User: The target is an ANTAR domain-containing protein from Streptomyces.

Target sequence: MSGGAADESVELEQLRRAMETRPVIDQAKGVLMAAYSLTPDDAWTVLVTVSQHSNTKLNSVAEEIVASTQEGVVDGRLRSVIEAALKQLRSP

Starting binder: SESPSELDPKTMLKNVKKQIKTADKEKMKHLIPVLELLIKNISKKFRSDFKALLAEAKEYLKELEEEEQ

This is the structural model for those sequences.
Amino acid sequence: MSGGAADESVELEQLRRAMETRPVIDQAKGVLMAAYSLTPDDAWTVLVTVSQHSNTKLNSVAEEIVASTQEGVVDGRLRSVIEAALKQLRSP
Amino acid sequence: SESPSELDPKTMLKNVKKQIKTADKEKMKHLIPVLELLIKNISKKFRSDFKALLAEAKEYLKELEEEEQ
């Protein structure tokens, strides 16, 4: 009797999350590159900046951005934070 | 007059079309993986449009590579 069928479930979920999180970040970079004509490095900078400004985990920001391409709807707050990040990118 | 979502698939299709027309070789190398990614994740309504752009981008890249010699 192992100490946890629950422990195995948690490990599987954590592994599954880790594998899915990395592709979604790459997907969100691609979306930003297409939407705003960004280089890959600039798309990364926008993602990190949005995550910081919205106090939201990077993978969650990425998920919202990718989801917007499927529905054509983006949260107004997300859009405003993206626009602020784009302005900041132009200011260095 | 209000800002629609710039992340909307129709708007992205328009922006990518413009980028392909002005892209140098480096830009095209970035655009092709982006298009492949979008095709896998985009709404089915727009998938054939992005596939057509992908084919066009690949043809343009071949031409750009030939001109470089």

All structures and outcomes here come from computational predictions, not from measurements. What does the binder edit H30F do?

Model: H30, in the binder's second helix, has no assignable contacts because the starting design cannot be placed reliably on the target. Predicted affinity is about the same with H30F. The added aromatic surface leaves the placement uncertain, and the starting design remains the parent.

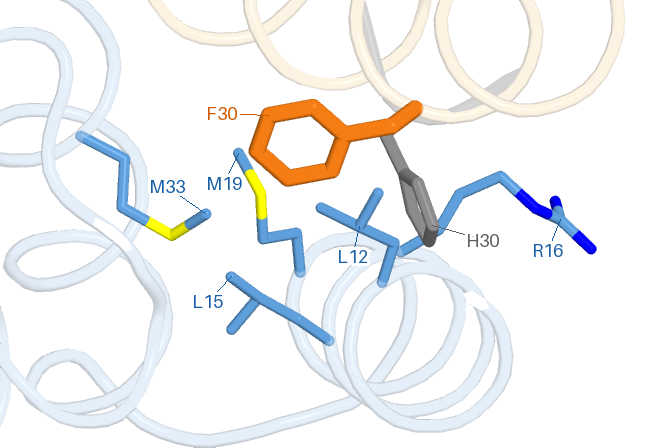
H30F near target M19 and M33, with the old binder overlaid on the new pose, the old side chain gray, the new one orange and target residues blue. Dashes in these pictures mark polar contacts in a single prediction; the description keeps to bonds found in a majority of the models.

User: What about Q19I?

Model: Q19, in the binder's first helix, also has no dependable contacts. The calculation is indifferent to this edit. Trading an amide for a branched hydrocarbon yields no reliable pose, so the parent stays.

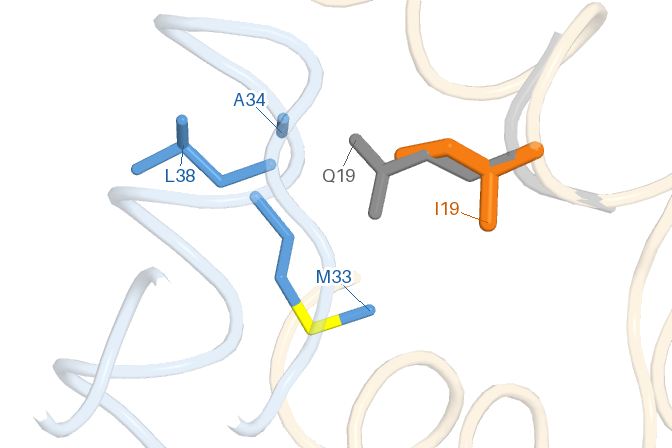
Q19I near target M33, A34 and L38, with the old binder overlaid on the new pose.

User: And M12V with L38K?

Model: Binder M12 and L38 lie in the first and second helices, without defined partners. The pair is disfavored by the calculation and dropped. Both edits reduce hydrophobic surface, but with the pose still uncertain, contacts cannot explain the result.

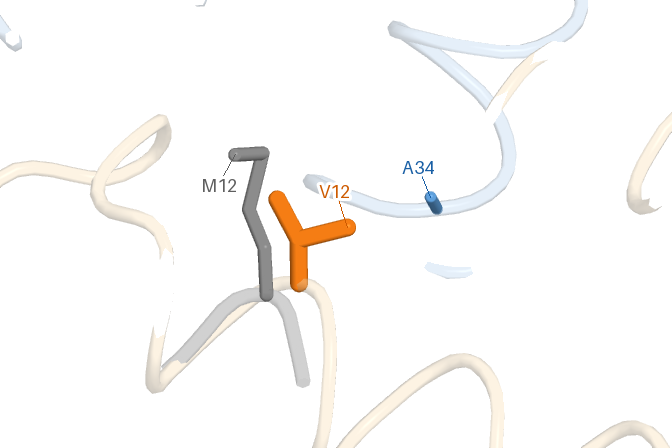
M12V near target A34, with the old binder overlaid on the new pose.

User: How do L7F and K27R fare together?

Model: Neither L7, in the binder's N-terminal loop, nor K27, in its second helix, has established contacts. Predicted affinity is higher, and this variant becomes the parent. A credible pose emerges, with F7 nestled among target V31, A35, Y36, I65, S68 and V74, and R27 against target P40. The ring plausibly anchors the binder in this largely hydrophobic pocket, though neither edit is tested alone.

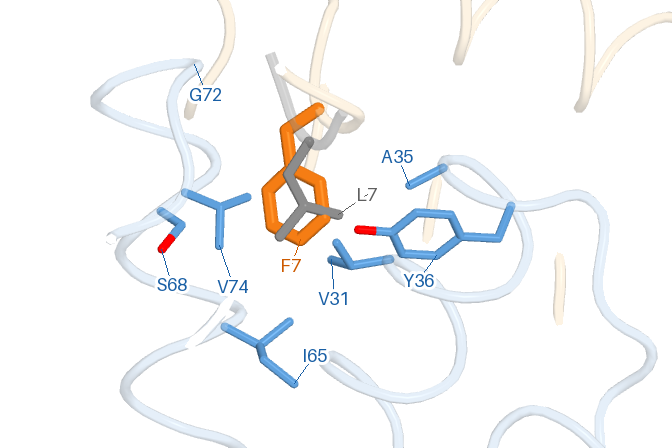
L7F among target V31, A35, Y36, I65, S68 and V74.

User: What happens with N41L?

Model: N41, in the binder's second helix, hydrogen-bonds to target T69 and rests against T69 and Q70. The edit is strongly favored by the calculation and carried forward. Leucine gives up the hydrogen bond, keeps both neighbors and reaches target V66, suggesting that this patch prefers nonpolar packing.

Elsewhere, binder F7 reaches target I82, and binder Q19 gains hydrogen bonds to target S37 and the A34 backbone. Binder M12 and L37 lose some packing, so the benefit may involve resettling across the interface.

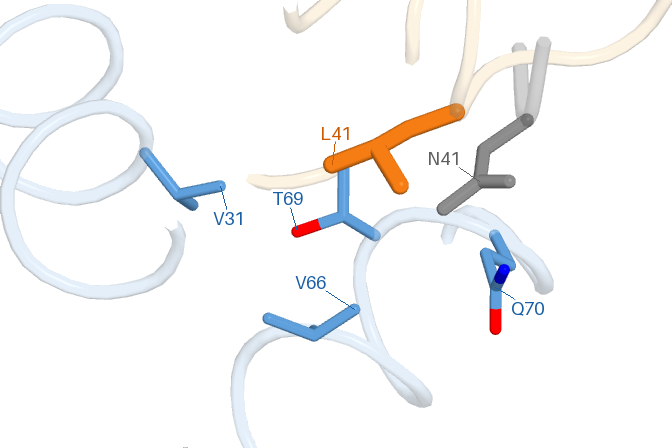
N41L beside target V66, T69 and Q70.

User: What about P4L, S5L and D8E?

Model: These loop residues only graze the target: P4 at R79, S5 at G72, V73, V74 and R79, and D8 at G72. Predicted affinity is much lower, so the parent stays. Both leucines merely brush target R79, and E8 finds no lasting partner. Binder L41 trades target T69 and Q70 for Q27, hinting that changes in the loop can disturb distant packing.

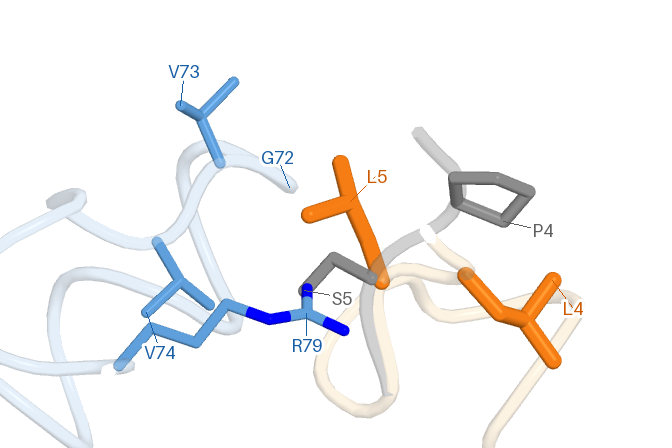
S5L and P4L near target G72, V73, V74 and R79.

User: What does E6P do?

Model: Binder E6, in the same loop, lies against target Y36 and forms a salt bridge with R79, but also sits near the target's negative E83. The calculation shows no clear preference, and the edit is not kept. Proline contacts target Y36 and R79, while the binder's S3 backbone gains a hydrogen bond to R79. These contacts and the relief of repulsion may offset the lost salt bridge.

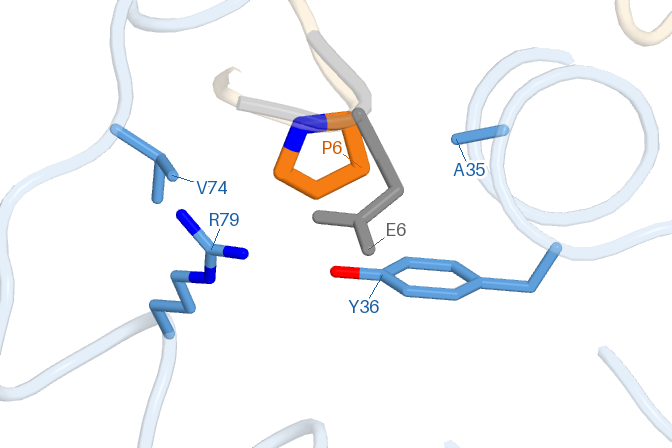
E6P beside target Y36, V74 and R79.

User: And P9L with L41T?

Model: Binder P9, in the first helix, skims target G72, while L41 contacts target V66, T69 and Q70. The pair is computed to be very unfavorable and is discarded. L9 has no stable contact, T41 retains only target Q70, and binder Q19 loses its bonds to target A34 and S37. Small, polar threonine probably covers leucine's patch poorly, although losing proline may also matter.

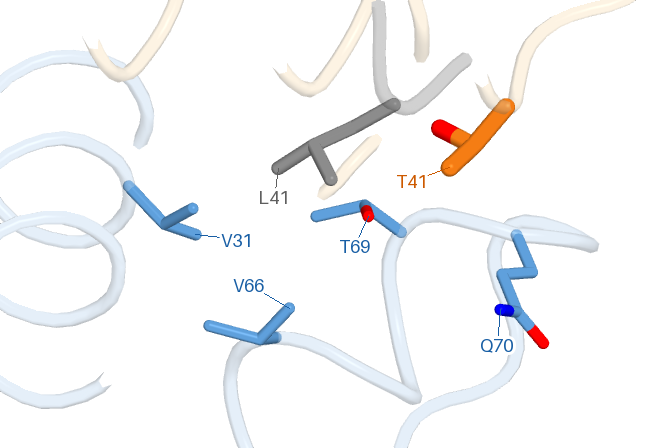
L41T beside target V66, T69 and Q70.

User: How does Q19M fare?

Model: Binder Q19 hydrogen-bonds to the target's M33 and A34 backbone and to S37, which it also leans against. Predicted affinity is lower with methionine, so glutamine stays. M19 still touches target S37 but makes none of those bonds. New contacts from binder M12 and N15 apparently fail to compensate for the amide, which has specific partners in this pose.

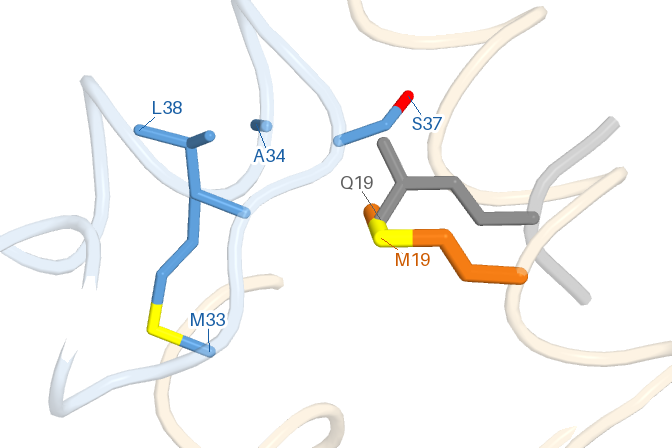
Q19M near target M33, A34 and S37.

User: What about I42V?

Model: I42, in a loop just after the binder's second helix, has marginal contact with target T69. The edit is disfavored by the calculation and left behind. The shorter valine has no persistent target contact. Isoleucine may help cover the interface edge, but so faint a contact is an incomplete explanation.

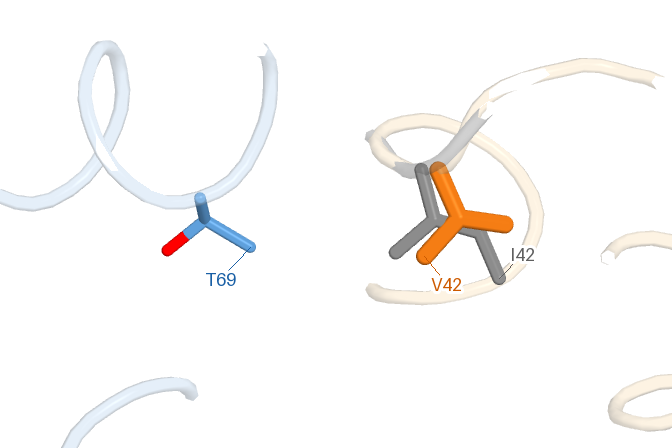
I42V near target T69.

User: And S5W with Q19H?

Model: Binder S5 grazes the target's G72 to V74 loop and R79, while Q19 bonds to target M33, A34 and S37. Predicted affinity is far lower, and the parent is retained. This variant can no longer be positioned reliably. Tryptophan may crowd the loop, or histidine may miss glutamine's bonding geometry, but there are no trustworthy contacts to decide.

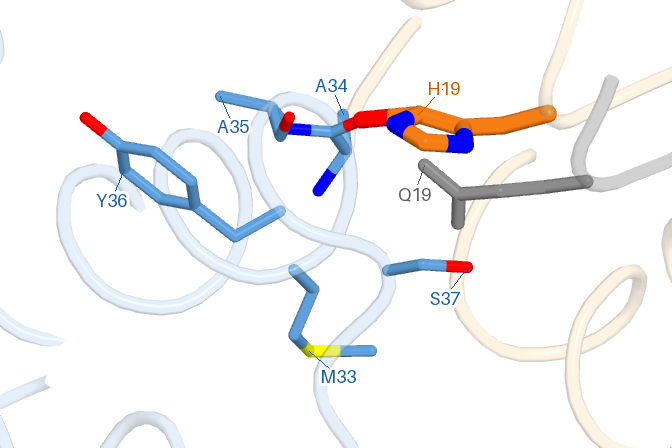
Q19H near target M33, A34 and S37.

User: What happens with F7I, R27M and L41A?

Model: Binder F7 fills the pocket of target V31, Y36, I65, S68, T69, V74 and I82. R27 brushes target S37, L38 and T39, and L41 covers target V66, T69 and Q70. The combination is heavily disfavored by the calculation and rejected.

I7 keeps only target Y36 and V74, M27 has no steady partner, and A41 replaces packing with backbone hydrogen bonds to target T69 and Q70. Shrinking two hydrophobic anchors is the likely cost, though the edits' shares cannot be separated.

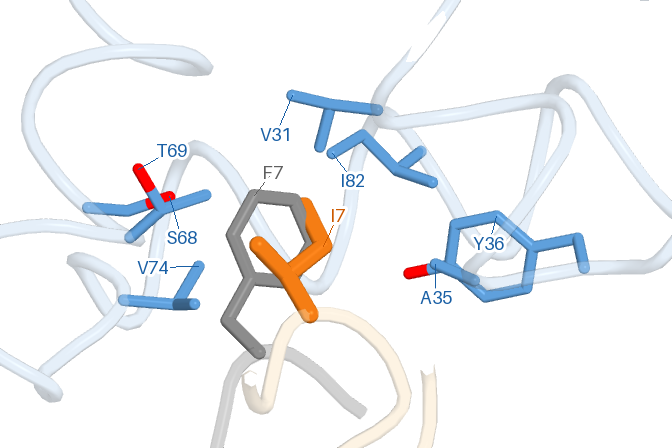
F7I among target V31, Y36, S68, V74 and I82.

User: What does L37V do?

Model: L37, in the binder's second helix, sits against target Q27 and G30. Valine is computed to be unfavorable, so leucine stays. V37 touches only target Q27, and binder F7 loses target I82. Glycine has no side chain, so reaching target G30 probably takes leucine's length. Valine is also less suited to helices.

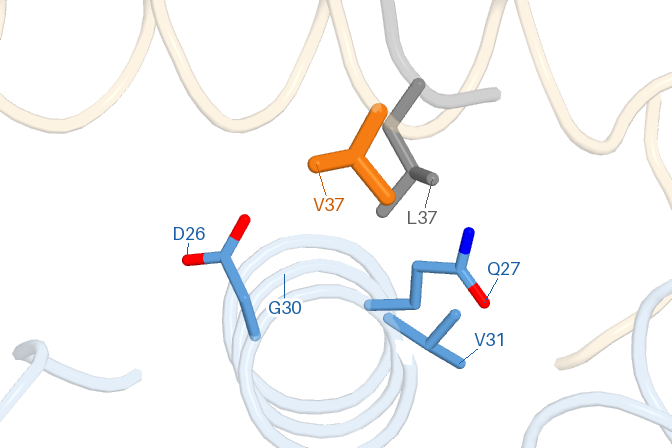
L37V beside target Q27 and G30.

User: And K18R?

Model: K18, in the binder's first helix, makes no sustained contact with the target. Predicted affinity is essentially unchanged, and the parent stays. Arginine finds no partner either, as seems reasonable for a charge-preserving edit outside the contact surface.

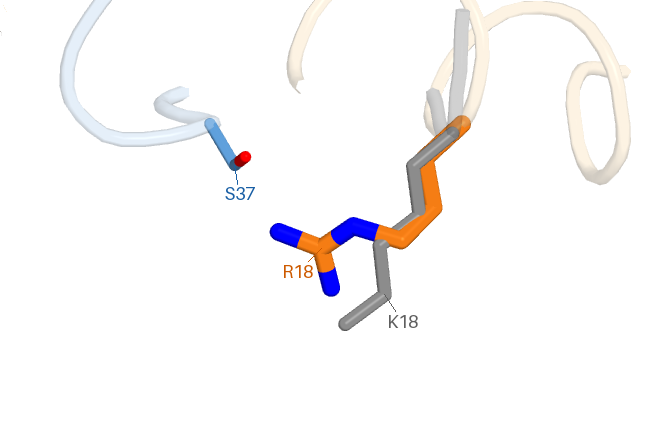
K18R with target S37.

User: What about E2P, E6P and H30E together?

Model: Binder E2, in the N-terminal loop, has no regular partner. E6 contacts target Y36 and pairs with R79 near E83, and H30 rests on target P40. This variant is favored by the calculation and becomes the parent.

P2 remains free, P6 lies against target Y36, V74 and R79, and E30 still meets target P40. The prolines may stiffen the loop. However, E6P alone makes no clear difference, so the gain seems to need at least one other edit, and the contacts do not reveal which.

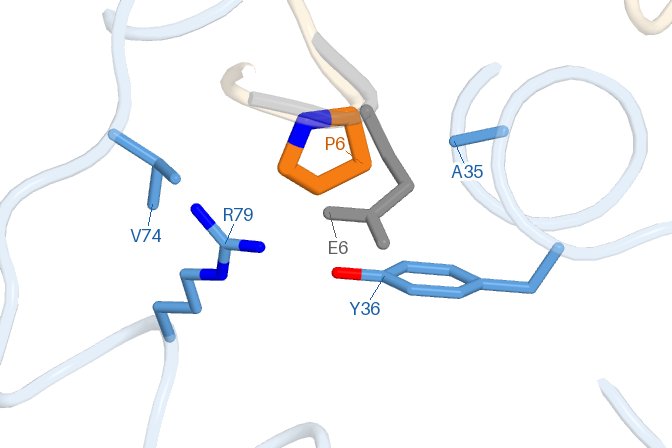
E6P near target A35, Y36, V74 and R79.

User: How do S5M, R27S and L38P fare?

Model: Binder S5 skims target G72 to V74 and R79, and R27 now hydrogen-bonds to the backbone of target L38. The binder's own L38 lightly touches target V31, A34 and T69. Predicted affinity is sharply lower, and none of the edits is kept.

The binder shifts, with M5 against target R79, P38 against target G30 and S27 unpartnered. Binder P6 loses target R79, and Q19 loses its bonds to target A34 and S37. Proline lacks a backbone NH and may distort the second helix, though its effect is not isolated.

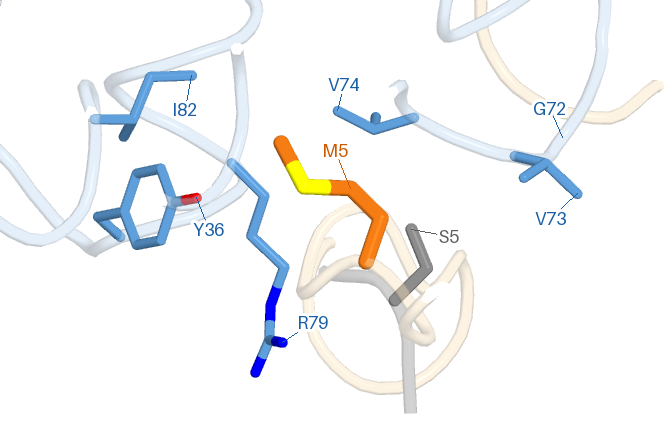
S5M near target G72, V73, V74 and R79.

User: And P6A with D8S?

Model: Binder P6 contacts target Y36, V74 and R79, while D8 just reaches target G72. The pair is computed to be unfavorable, leaving the parent in place. A6 retains only target Y36, and S8 has no lasting contact. Binder F7 and M12 gain some packing, but L41 leaves target T69 and Q70. A more flexible loop may seat the binder less well.

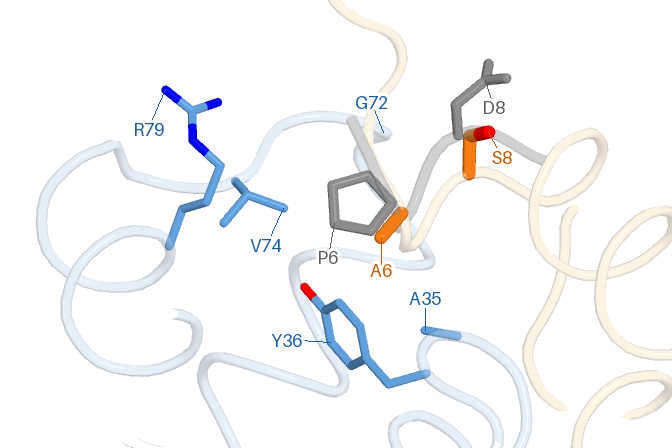
P6A and D8S near target Y36, G72, V74 and R79.

User: What about P6L with Q19N?

Model: Binder P6 rests on target Y36, V74 and R79, and Q19 bonds to target M33, A34 and S37. This variant is strongly disfavored by the calculation and set aside. L6 makes a backbone hydrogen bond to target Y36 and meets R79, I82 and E83, but N19 only grazes target S37. Asparagine's amide probably falls short of glutamine's partners. Binder L37 and L41 also lose packing, and P6L may share the responsibility.

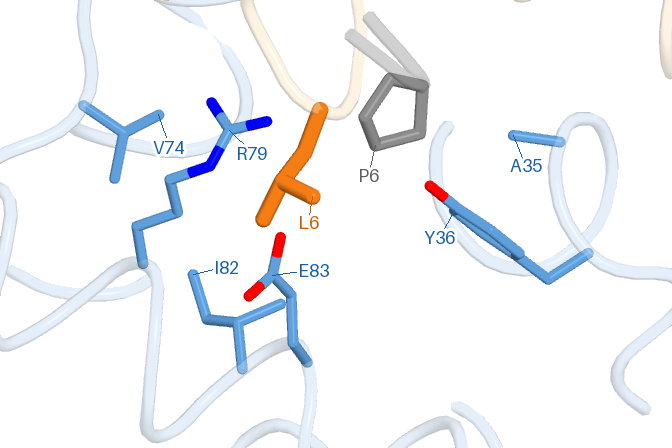
P6L among target Y36, R79, I82 and E83.

User: And P6R with D8T?

Model: Again, binder P6 lies against target Y36, V74 and R79, with D8 brushing target G72. Predicted affinity is lower, so the parent stands. R6 touches only target Y36, T8 has no stable partner, and binder L41 loses target T69 and Q70, despite added packing by binder F7 and M12. Repulsion from target R79 could contribute, but the similar result with P6A and D8S points toward the loss of proline, aspartate or both.

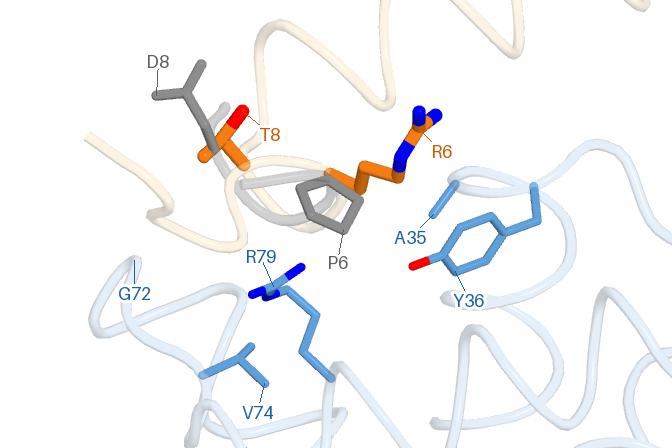
P6R and D8T near target Y36, G72, V74 and R79.

User: Which design comes out best overall?

Model: The current parent, carrying E2P, E6P, L7F, K27R, H30E and N41L, has a confidently modelled interface and far higher predicted affinity than the start.

Final binder: SPSPSPFDPKTMLKNVKKQIKTADKERMKELIPVLELLIKLISKKFRSDFKALLAEAKEYLKELEEEEQ

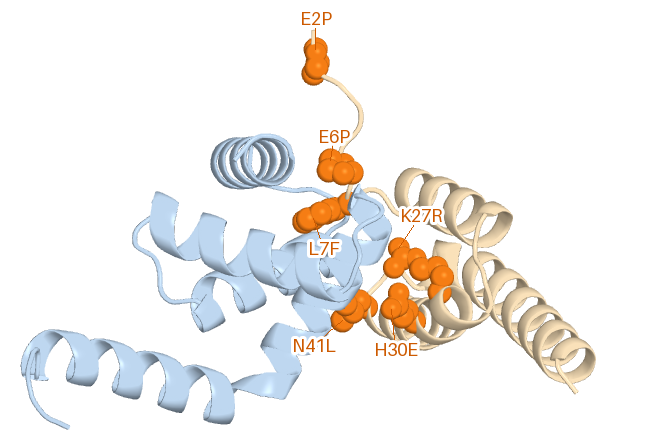
The whole final complex, with the target pale blue, the binder pale orange and side chains that differ from the start as orange spheres.

User: What does this target want from a binder?

Model: The predictions favor two hydrophobic anchors: phenylalanine at binder position 7, among target V31, A35, Y36, S68 and V74, and leucine at 41, against target V66, T69 and Q70. Only the leucine's benefit is shown by a lone edit. They also favor glutamine at 19, whose amide reaches target S37 and the M33 and A34 backbone, and leucine at 37, long enough to meet target G30.

With less direct support, they favor a proline-rich binder loop, with S3 and P4 hydrogen-bonding to target R79 and P6 against target Y36, V74 and R79. Arginine at binder position 27 adds a bond to the target's L38 backbone.

The predictions argue against shortening binder L37 or I42 and against replacing Q19 in this pose. Variants with combined edits also warn against shrinking the anchors, adding bulk at binder position 5 or putting proline at 38. Binder D8 deserves caution despite its faint contact, since every variant that replaces it also loses L41's packing against target T69 and Q70.